The target was a PAS domain S-box-containing protein from Maledivibacter halophilus.

Target sequence: MELPEDMNFKKIFVDKSIKRVIADEEKIETILKEMGKYSEEDELNCGTCGYDTCREKAQAIFEGKADSKICLPYMRNKSESLTNVIFEYSPNVIFLLNKELKVLEFNPSAERIFKIGARDIKGKPISMIIDDSDFCDVLMEKENIFAKKIVYSDYNVVLLQNILYLKDQEVLLVIMSNITKEEKQNKELIKVKKNAADAAQNVIDKQMRVAQEIASLLGETTAETKATLTRLKKIALAEDGDIT

Starting nanobody, numbered sequentially like the target: QVQLVETGGGLVQTGGSLRLSCKASGRDFSIPIMGWFRQAPGKERDFVAKILWLSGITTYADSVKGRFTISRDNASNMVYLLMNNLKPEDTAVYYCAAGAVPRGGTILDSDADYWGQGTQVTVSS

Modelled complex:
């Protein structure tokens, strides 16, 4: 590896004791993609970051001399990318409806739950796939709905829906959490509690039968004791005075 | 608004097959669900099969599962019911039905909004 003799380019200065490694095209393209630059049209080469071209900055990033976060177009694109990542990767169903209840946006979780591609539902009424009564109510009354449980049997899901009217944009934002597993677990817990209560009642019933048998035996013993004492009383009265 | 026309009924022997067709037509036509019901003489109308139009998800009555197949053709607004391994108890008038999504998330039950006139299917012993 050839040692750099000097730093003759204004952006690349290295310790004279180090070896310079020039990134190959594949590595440069990987770094450019990480900067959000997927084609030559994305490479603005504006110089704002302090490098003459985006590729020169990519080389500096490869060498550890620059941070990709110091590119203003990159930082704006990253903010937009993070917003898209939330929409794209959220486990929640997210979609937007216009005032006609037609679909404006439909995220991948919605696609998976309702088994339809966003391309096939955009521009169509949401009533084509699910009941729109709650959406209509929110739109008409301007009162948002939060945390309302709804069962979609044909999709085999239980969702917790949130419906917000965004006045400035004149759209409905719908966010639904999939609570199917939690609902199944809760129903199983209720069943276990019912079975335990039934078992406890069976024990109670058996103990009541035993208690009734004991009380009956006790009553019989008490009656025998009373009869015995009554008989003894009669004998005592006959011994005291009866001659006759 | 929506008109449903069934075709394909007829007489068939036990073990045979028939394919029913239903054409949906109407102005501003938007049907989320289509399906088939049947009514044997002296009995109530029974659910057979349904299909969610956009997603293609299908649901079948237990009595026909594995033997009947519902399908759709989006371009022609057609719904089909392929009936295989027919039995005498499948003898009935078969109705095409269409409906909106009912409140509460249950899709097309006994509450279809539109009904065809029906087509007779007779399965002989």
């Amino acid at each position: 590896m050839e040692l750099p003799e000097d730093m003759n380019f204004k952006k690349i200065f290295v310790d004279k004791s180090i070896k310079r490694v020039i990134a190959d095209e594949e590595k440069i393209e990987t770094i450019l993609k990480e900067m959000g630059k997927y084609s030559e049209e994305d490479e603005l080469n504006c110089g704002t970051c302090g490098y003459d071209t985006c590729r020169e900055k990519a080389q500096a990033i490869f060498e550890g001399k620059a941070d990709s976060k110091i590119c203003l177009p990159y930082m704006r694109n990253k903010s937009e990318s993070l917003t898209n990542v939330i929409f794209e990767y959220s486990p929640n169903v997210i979609f937007l409806l216009n005032k006609e209840l037609k679909v404006l946006e439909f995220n991948p979780s919605a696609e998976r739950i309702f088994k339809i591609g966003a391309r096939d539902i955009k521009g169509k009424p949401i009533s084509m796939i699910i009941d729109d009564s709650d959406f209509c109510d929110v739109l008409m009354e301007k009162e948002n709905i939060f945390a309302k449980k709804i069962v979609y049997s044909d999709y085999n899901v239980v969702l917790l829906q949130n419906i917000l009217y965004l006045k400035d944009q004149e759209v409905l934002l719908v966010i639904m959490s999939n609570i199917t597993k939690e609902e199944k677990q809760n129903k199983e817990l209720i069943k276990v509690k019912k079975n335990a209560a039934d078992a406890a009642q069976n024990v109670i019933d058996k103990q009541m039968r035993v208690a009734q048998e004991i009380a009956s035996l006790l009553g019989e013993t008490t009656a025998e004791t009373k009869a015995t004492l009554t008989r003894l009383k009669k004998i005592a009265l006959a011994e005291d005075g009866d001659i006759t | 608004q929506v008109q449903l026309v069934e075709t394909g009924g007829g007489l068939v022997q036990t073990g045979g097959s028939l394919r029913l067709s239903c054409k949906a037509s109407g102005r501003d036509f938007s049907i989320p669900i289509m399906g088939w019901f049947r009514q044997a003489p002296g009995k109530e109308r029974d659910f057979v099969a349904k299909i969610l139009w956009l997603s293609g998800i299908t649901t079948y009555a237990d009595s026909v599962k594995g033997r009947f197949t519902i399908s759709r053709d989006n371009a022609s607004n057609m719904v089909y019911l392929l009936m295989n391994n027919l039995k005498p108890e499948d003898t009935a008038v078969y109705y095409c039905a269409a409906g909106a999504v009912p409140r509460g998330g249950t899709i097309l039950d006994s509450d279809a909004d539109y009904w065809g006139q029906g087509t007779q299917v007779t399965v002989s012993s």

All structures and changes in binding described here were predicted, not measured.

After mutation of the binder's lysine 50 to arginine and isoleucine 107 to asparagine, predicted affinity was about level with the starting design. Arg50, in CDR2, preserved the positive charge and the salt bridge to the target's Asp154. In CDR3, Asn107 lost isoleucine's packing against that aspartate, while the binder's Thr59 gained a hydrogen bond to it. These changes may have offset each other, and neither mutation was kept.

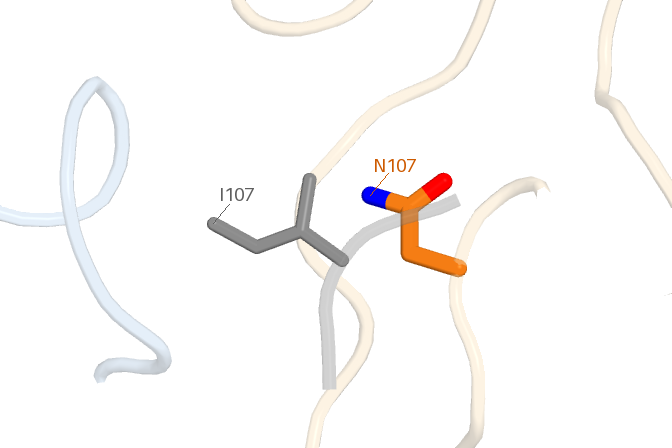
Isoleucine 107 to asparagine, with the old side chain gray and the new one orange; target residues, blue in these close-ups, are too distant to appear here. Only one of the repeated predictions is pictured each time, with dashes for its possible hydrogen bonds; some don't hold up in repeat predictions, and the text doesn't count them.

With isoleucine 31 to leucine and glycine 105 to tryptophan, the binder's modelled hold was essentially unchanged. Position 31, in CDR1, only grazed the target's Met128 either way. Gly105, in CDR3, had brushed target residues Val151 to Ser153, whereas tryptophan rested against Asp154. The binder's Pro102 gained contact with the target's Asp132, but Val101 left the target's Ile130. A bulky ring could apparently fit without net benefit, and the starting design stayed.

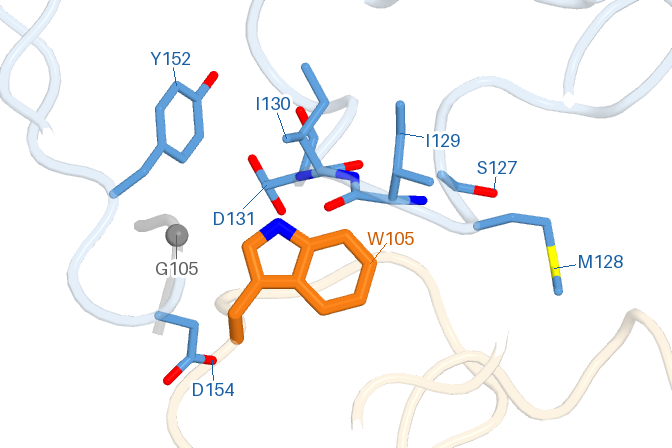
Glycine 105 to tryptophan, with target residues Ser127 to Asp131, Tyr152 and Asp154.

Serine 55 to glutamate with threonine 106 to valine gave much poorer predicted binding. Ser55, in CDR2, had lightly touched the target's Phe114 and Lys115, and Thr106, in CDR3, its Asp154. The mutant could not be placed reliably on the target, and such faint original contacts did not explain why.

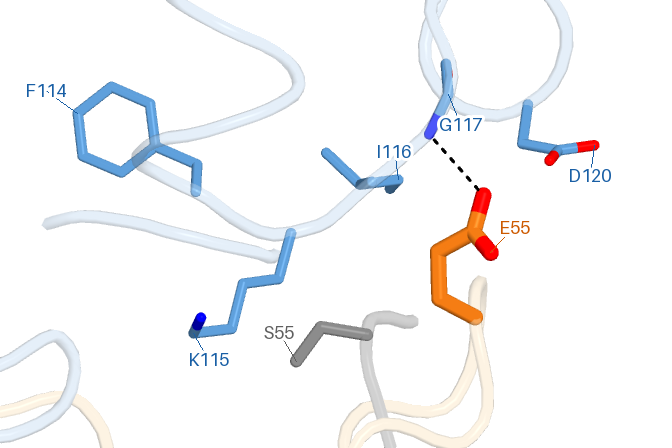
Serine 55 to glutamate, with target residues Phe114 to Gly117 and Asp120.

After isoleucine 57 to alanine and glycine 105 to glutamate, computed affinity fell far below the best design so far, and no dependable complex emerged. Ile57, in CDR2, had lain against the target's Lys115 and Tyr155. Alanine probably covered too little of that surface, while glutamate may have been repelled by the target's Asp154.

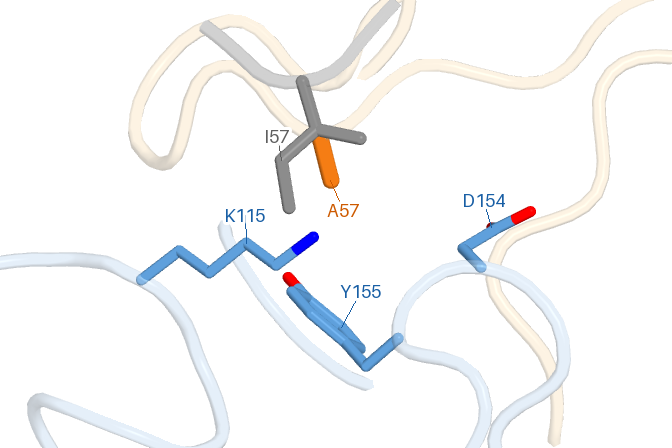
Isoleucine 57 to alanine, with target residues Lys115, Asp154 and Tyr155.

With serine 55 to glycine and glycine 105 to alanine, the predicted hold loosened sharply, leaving the binding geometry uncertain. Both original residues had only skimmed the target. Adding or removing glycine alters backbone freedom, so a change in loop shape was one possible cause.

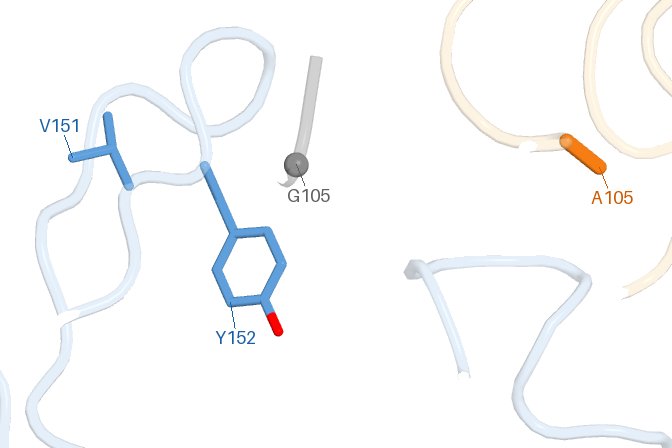
Glycine 105 to alanine, with target residues Val151 and Tyr152.

For isoleucine 57 to aspartate and arginine 103 to lysine, the prediction was far weaker binding, without a trustworthy arrangement. Arg103, in CDR3, had formed a backbone hydrogen bond to the target's Asp131 and a salt bridge with its Asp137. Lysine retained the charge, so replacing the hydrophobic Ile57 beside the target's Tyr155 seemed the likelier cause, though neither mutation was tested alone.

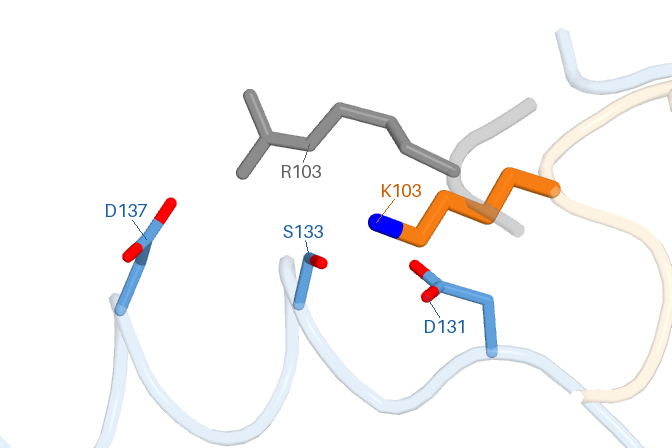
Arginine 103 to lysine, with target residues Asp131, Ser133 and Asp137.

After proline 32 to alanine and glycine 99 to alanine, the binder showed a predicted gain in affinity. Ala32, in CDR1, sat against the target's Met128 as proline had, and position 99, in CDR3, still made no consistent contact. The binder shifted, bringing Ser30 onto that methionine and taking Val101 off the target's Ile130. Altered loop flexibility may have let it settle better. This mutant became the best design so far.

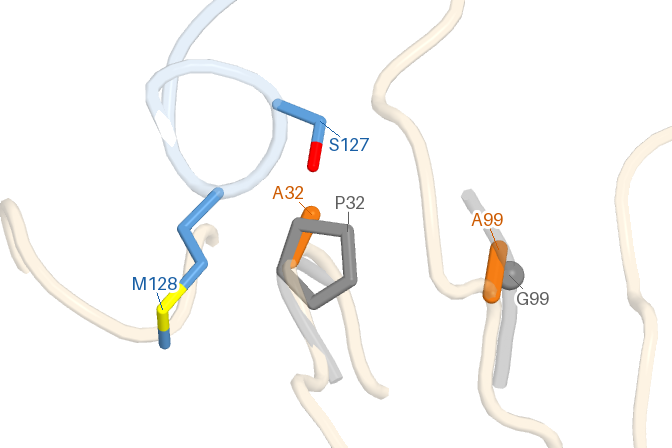
Proline 32 to alanine and glycine 99 to alanine, with target residues Ser127 and Met128.

With leucine 54 to threonine and glycine 105 to isoleucine, the computed hold slackened greatly and no convincing complex formed. Leu54, in CDR2, had nestled among the target's Ile116, Met128 and Ile129, a hydrophobic patch poorly suited to a shorter, polar threonine. Isoleucine may also have constrained the loop at Gly105, which had grazed the target's Ser153 and Asp154.

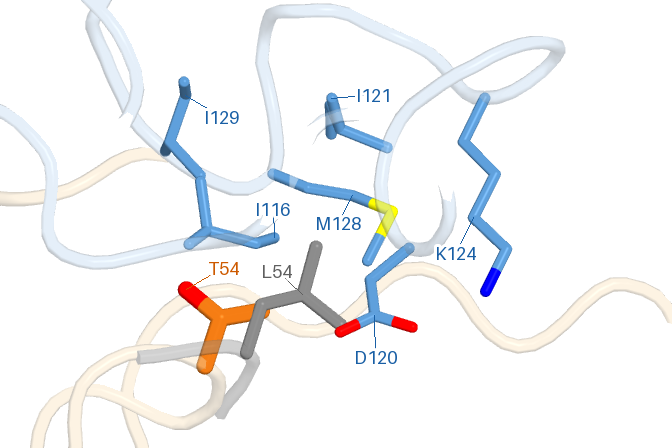
Leucine 54 to threonine, with target residues including Ile116, Met128 and Ile129.

Serine 55 to glutamate with glycine 105 to serine left predicted binding much poorer and the binder's placement unresolved. Ser55 had by now been resting against the target's Lys115. An acid beside a lysine might look attractive, but both Glu55 mutants fared badly, suggesting that opposite charges alone were not enough.

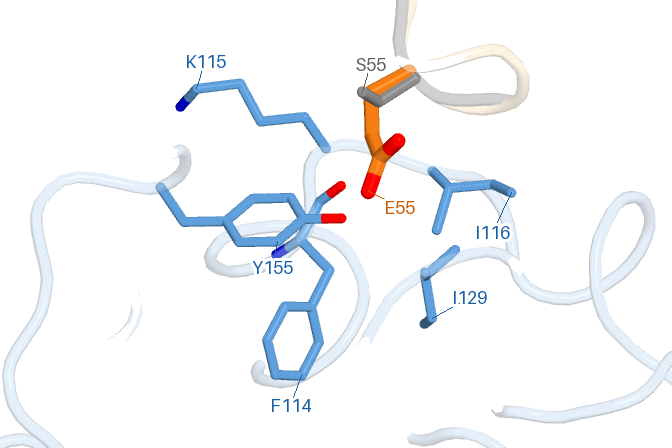
Serine 55 to glutamate, with target residues including Phe114, Lys115 and Tyr155.

After leucine 54 to isoleucine and isoleucine 57 to lysine, expected affinity dropped far below the best design so far, with no reliable docking. Isoleucine branches nearer the backbone than leucine and may have fitted the hydrophobic patch badly. Lys57 put a positive charge where isoleucine had met the target's Tyr155 and positively charged Lys115.

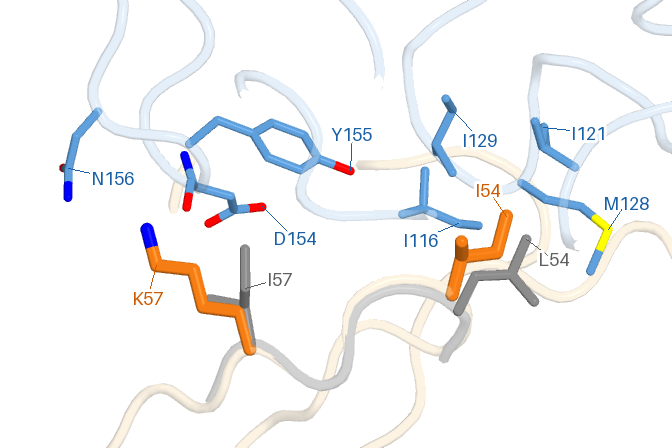
Leucine 54 to isoleucine and isoleucine 57 to lysine, with target residues including Ile116, Met128, Ile129 and Tyr155.

With arginine 103 to leucine and glycine 105 to alanine, the modelled hold weakened severely, and the complex was poorly defined. In the best design so far, both positions merely brushed the target around Asp154. Losing a positive charge near an acidic surface, or stiffening the loop, could have mattered, but the contacts offered no clear answer.

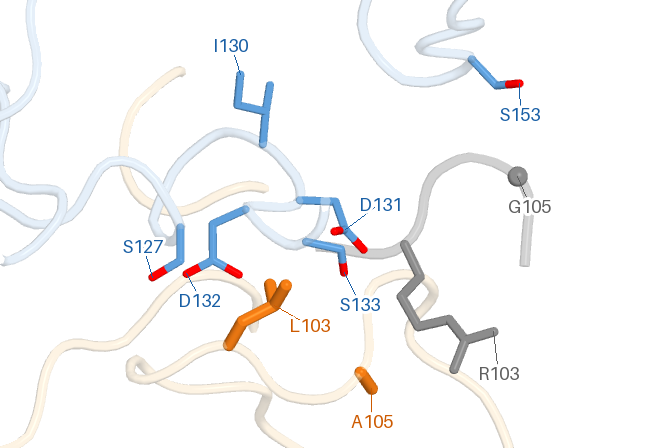
Arginine 103 to leucine and glycine 105 to alanine, with target residues including Asp131, Asp132 and Ser153.

For serine 30 to threonine and isoleucine 33 to alanine, both in CDR1, the prediction was improved binding. Thr30 only grazed the target's Ser127 and Met128, where serine had packed on the methionine, and position 33 remained without a stable contact. The benefit therefore seemed indirect. As the binder shifted, Val101 met the target's Ile129 and Ile130, and Ile107 gained a backbone hydrogen bond to the target's Asp154, although Leu52 lost contact with that aspartate. Both mutations were carried forward.

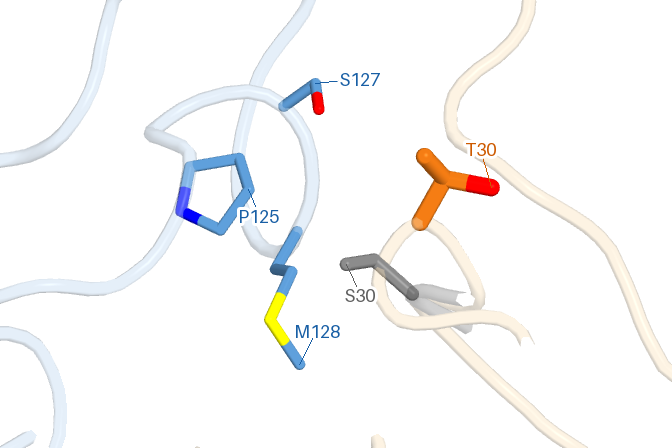
Serine 30 to threonine, with target residues Pro125, Ser127 and Met128.

After lysine 50 to isoleucine and leucine 52 to serine, the binder suffered a large predicted loss of affinity and found no credible position. Ile50 could not reproduce the salt bridge to the target's Asp154, and serine offered little to replace leucine's packing on the target's Tyr155. Either CDR2 mutation could have been responsible.

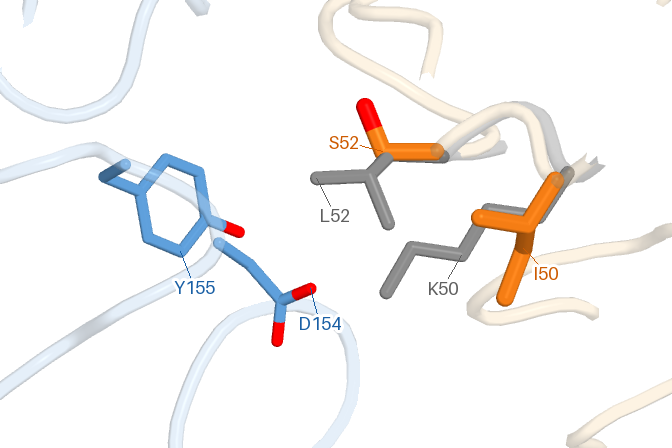
Lysine 50 to isoleucine and leucine 52 to serine, with target residues Asp154 and Tyr155.

With serine 55 to aspartate and proline 102 to leucine, the predicted hold loosened greatly. Asp55 traded contact with the target's Lys115 for packing and a hydrogen bond with its Tyr155. Pro102 had hardly reached the target's Asp131, whereas leucine lay against Ile129 and Ile130 and formed a backbone hydrogen bond with Ser127. The binder's Arg103 gained a salt bridge to the target's Asp132, but Val101 lost its packing along target residues Ile129 to Asp131. The new contacts apparently did not repay the rearrangement.

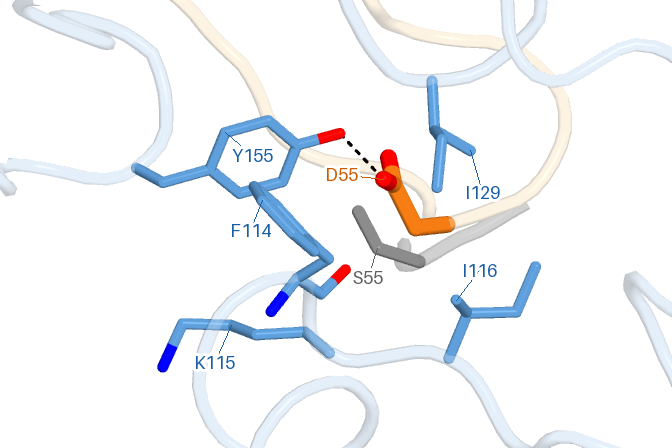
Serine 55 to aspartate, with target residues including Lys115 and Tyr155.

Alanine 100 to valine with valine 101 to tyrosine, both in CDR3, improved predicted binding. Val100 just reached the target's Ser127, where alanine had made no lasting contact, while Tyr101 gave up valine's packing on target residues Ile129 to Asp131. The binder's Thr30 settled against the target's Pro125 and Met128, and Pro102 against its Ser127, although Ile107 stopped packing on the target's Asp154. The gain probably came from repositioning neighboring residues, and both mutations were kept.

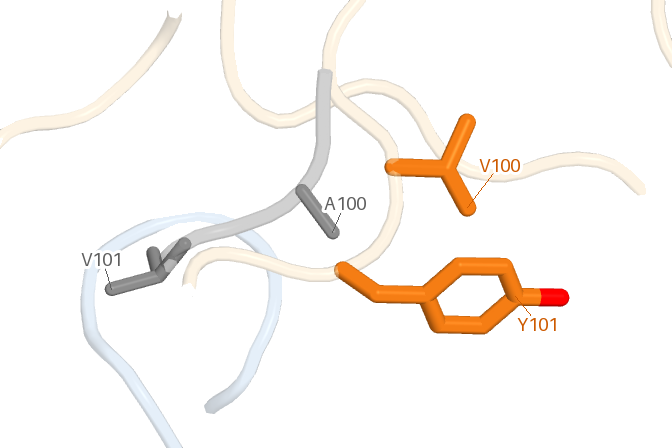
Alanine 100 to valine and valine 101 to tyrosine, with no target residue near enough to be drawn.

That mutant was the best overall, with a confidently modelled interface and far better predicted binding than the start. It carried Thr30, Ala32, Ala33, Ala99, Val100 and Tyr101.

Final sequence: QVQLVETGGGLVQTGGSLRLSCKASGRDFTIAAMGWFRQAPGKERDFVAKILWLSGITTYADSVKGRFTISRDNASNMVYLLMNNLKPEDTAVYYCAAAVYPRGGTILDSDADYWGQGTQVTVSS

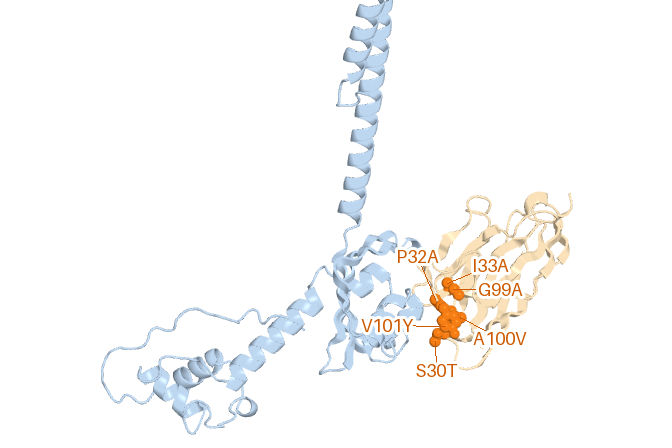
The final complex, with the target pale blue, the binder pale orange and the mutated side chains as orange spheres.

Overall, the predictions favored preserving CDR2: Leu54 on the target's Ile116, Met128 and Ile129, hydrophobic Leu52 and Ile57 against its Tyr155, a small Ser55 beside its Lys115, and a positive residue at 50 paired with its Asp154. They also favored compact residues at binder positions 30 and 32 against the target's Met128. In CDR3, Pro102 packed on the target's Ser127 and Ile130, while Gly104, Gly105 and Ile107 made backbone hydrogen bonds to its Asp131, Ser153 and Asp154, respectively.

The predictions argued against acids at binder position 55, charged or very small residues at 57, and replacing Leu52 or Leu54 with polar residues. Replacing Gly105 never accompanied a gain, although tryptophan was tolerated. Because mutations always came in pairs, these preferences remained inferences. The predicted gains came from mutating CDR1 and the start of CDR3, apparently by changing how the loops sat on the target.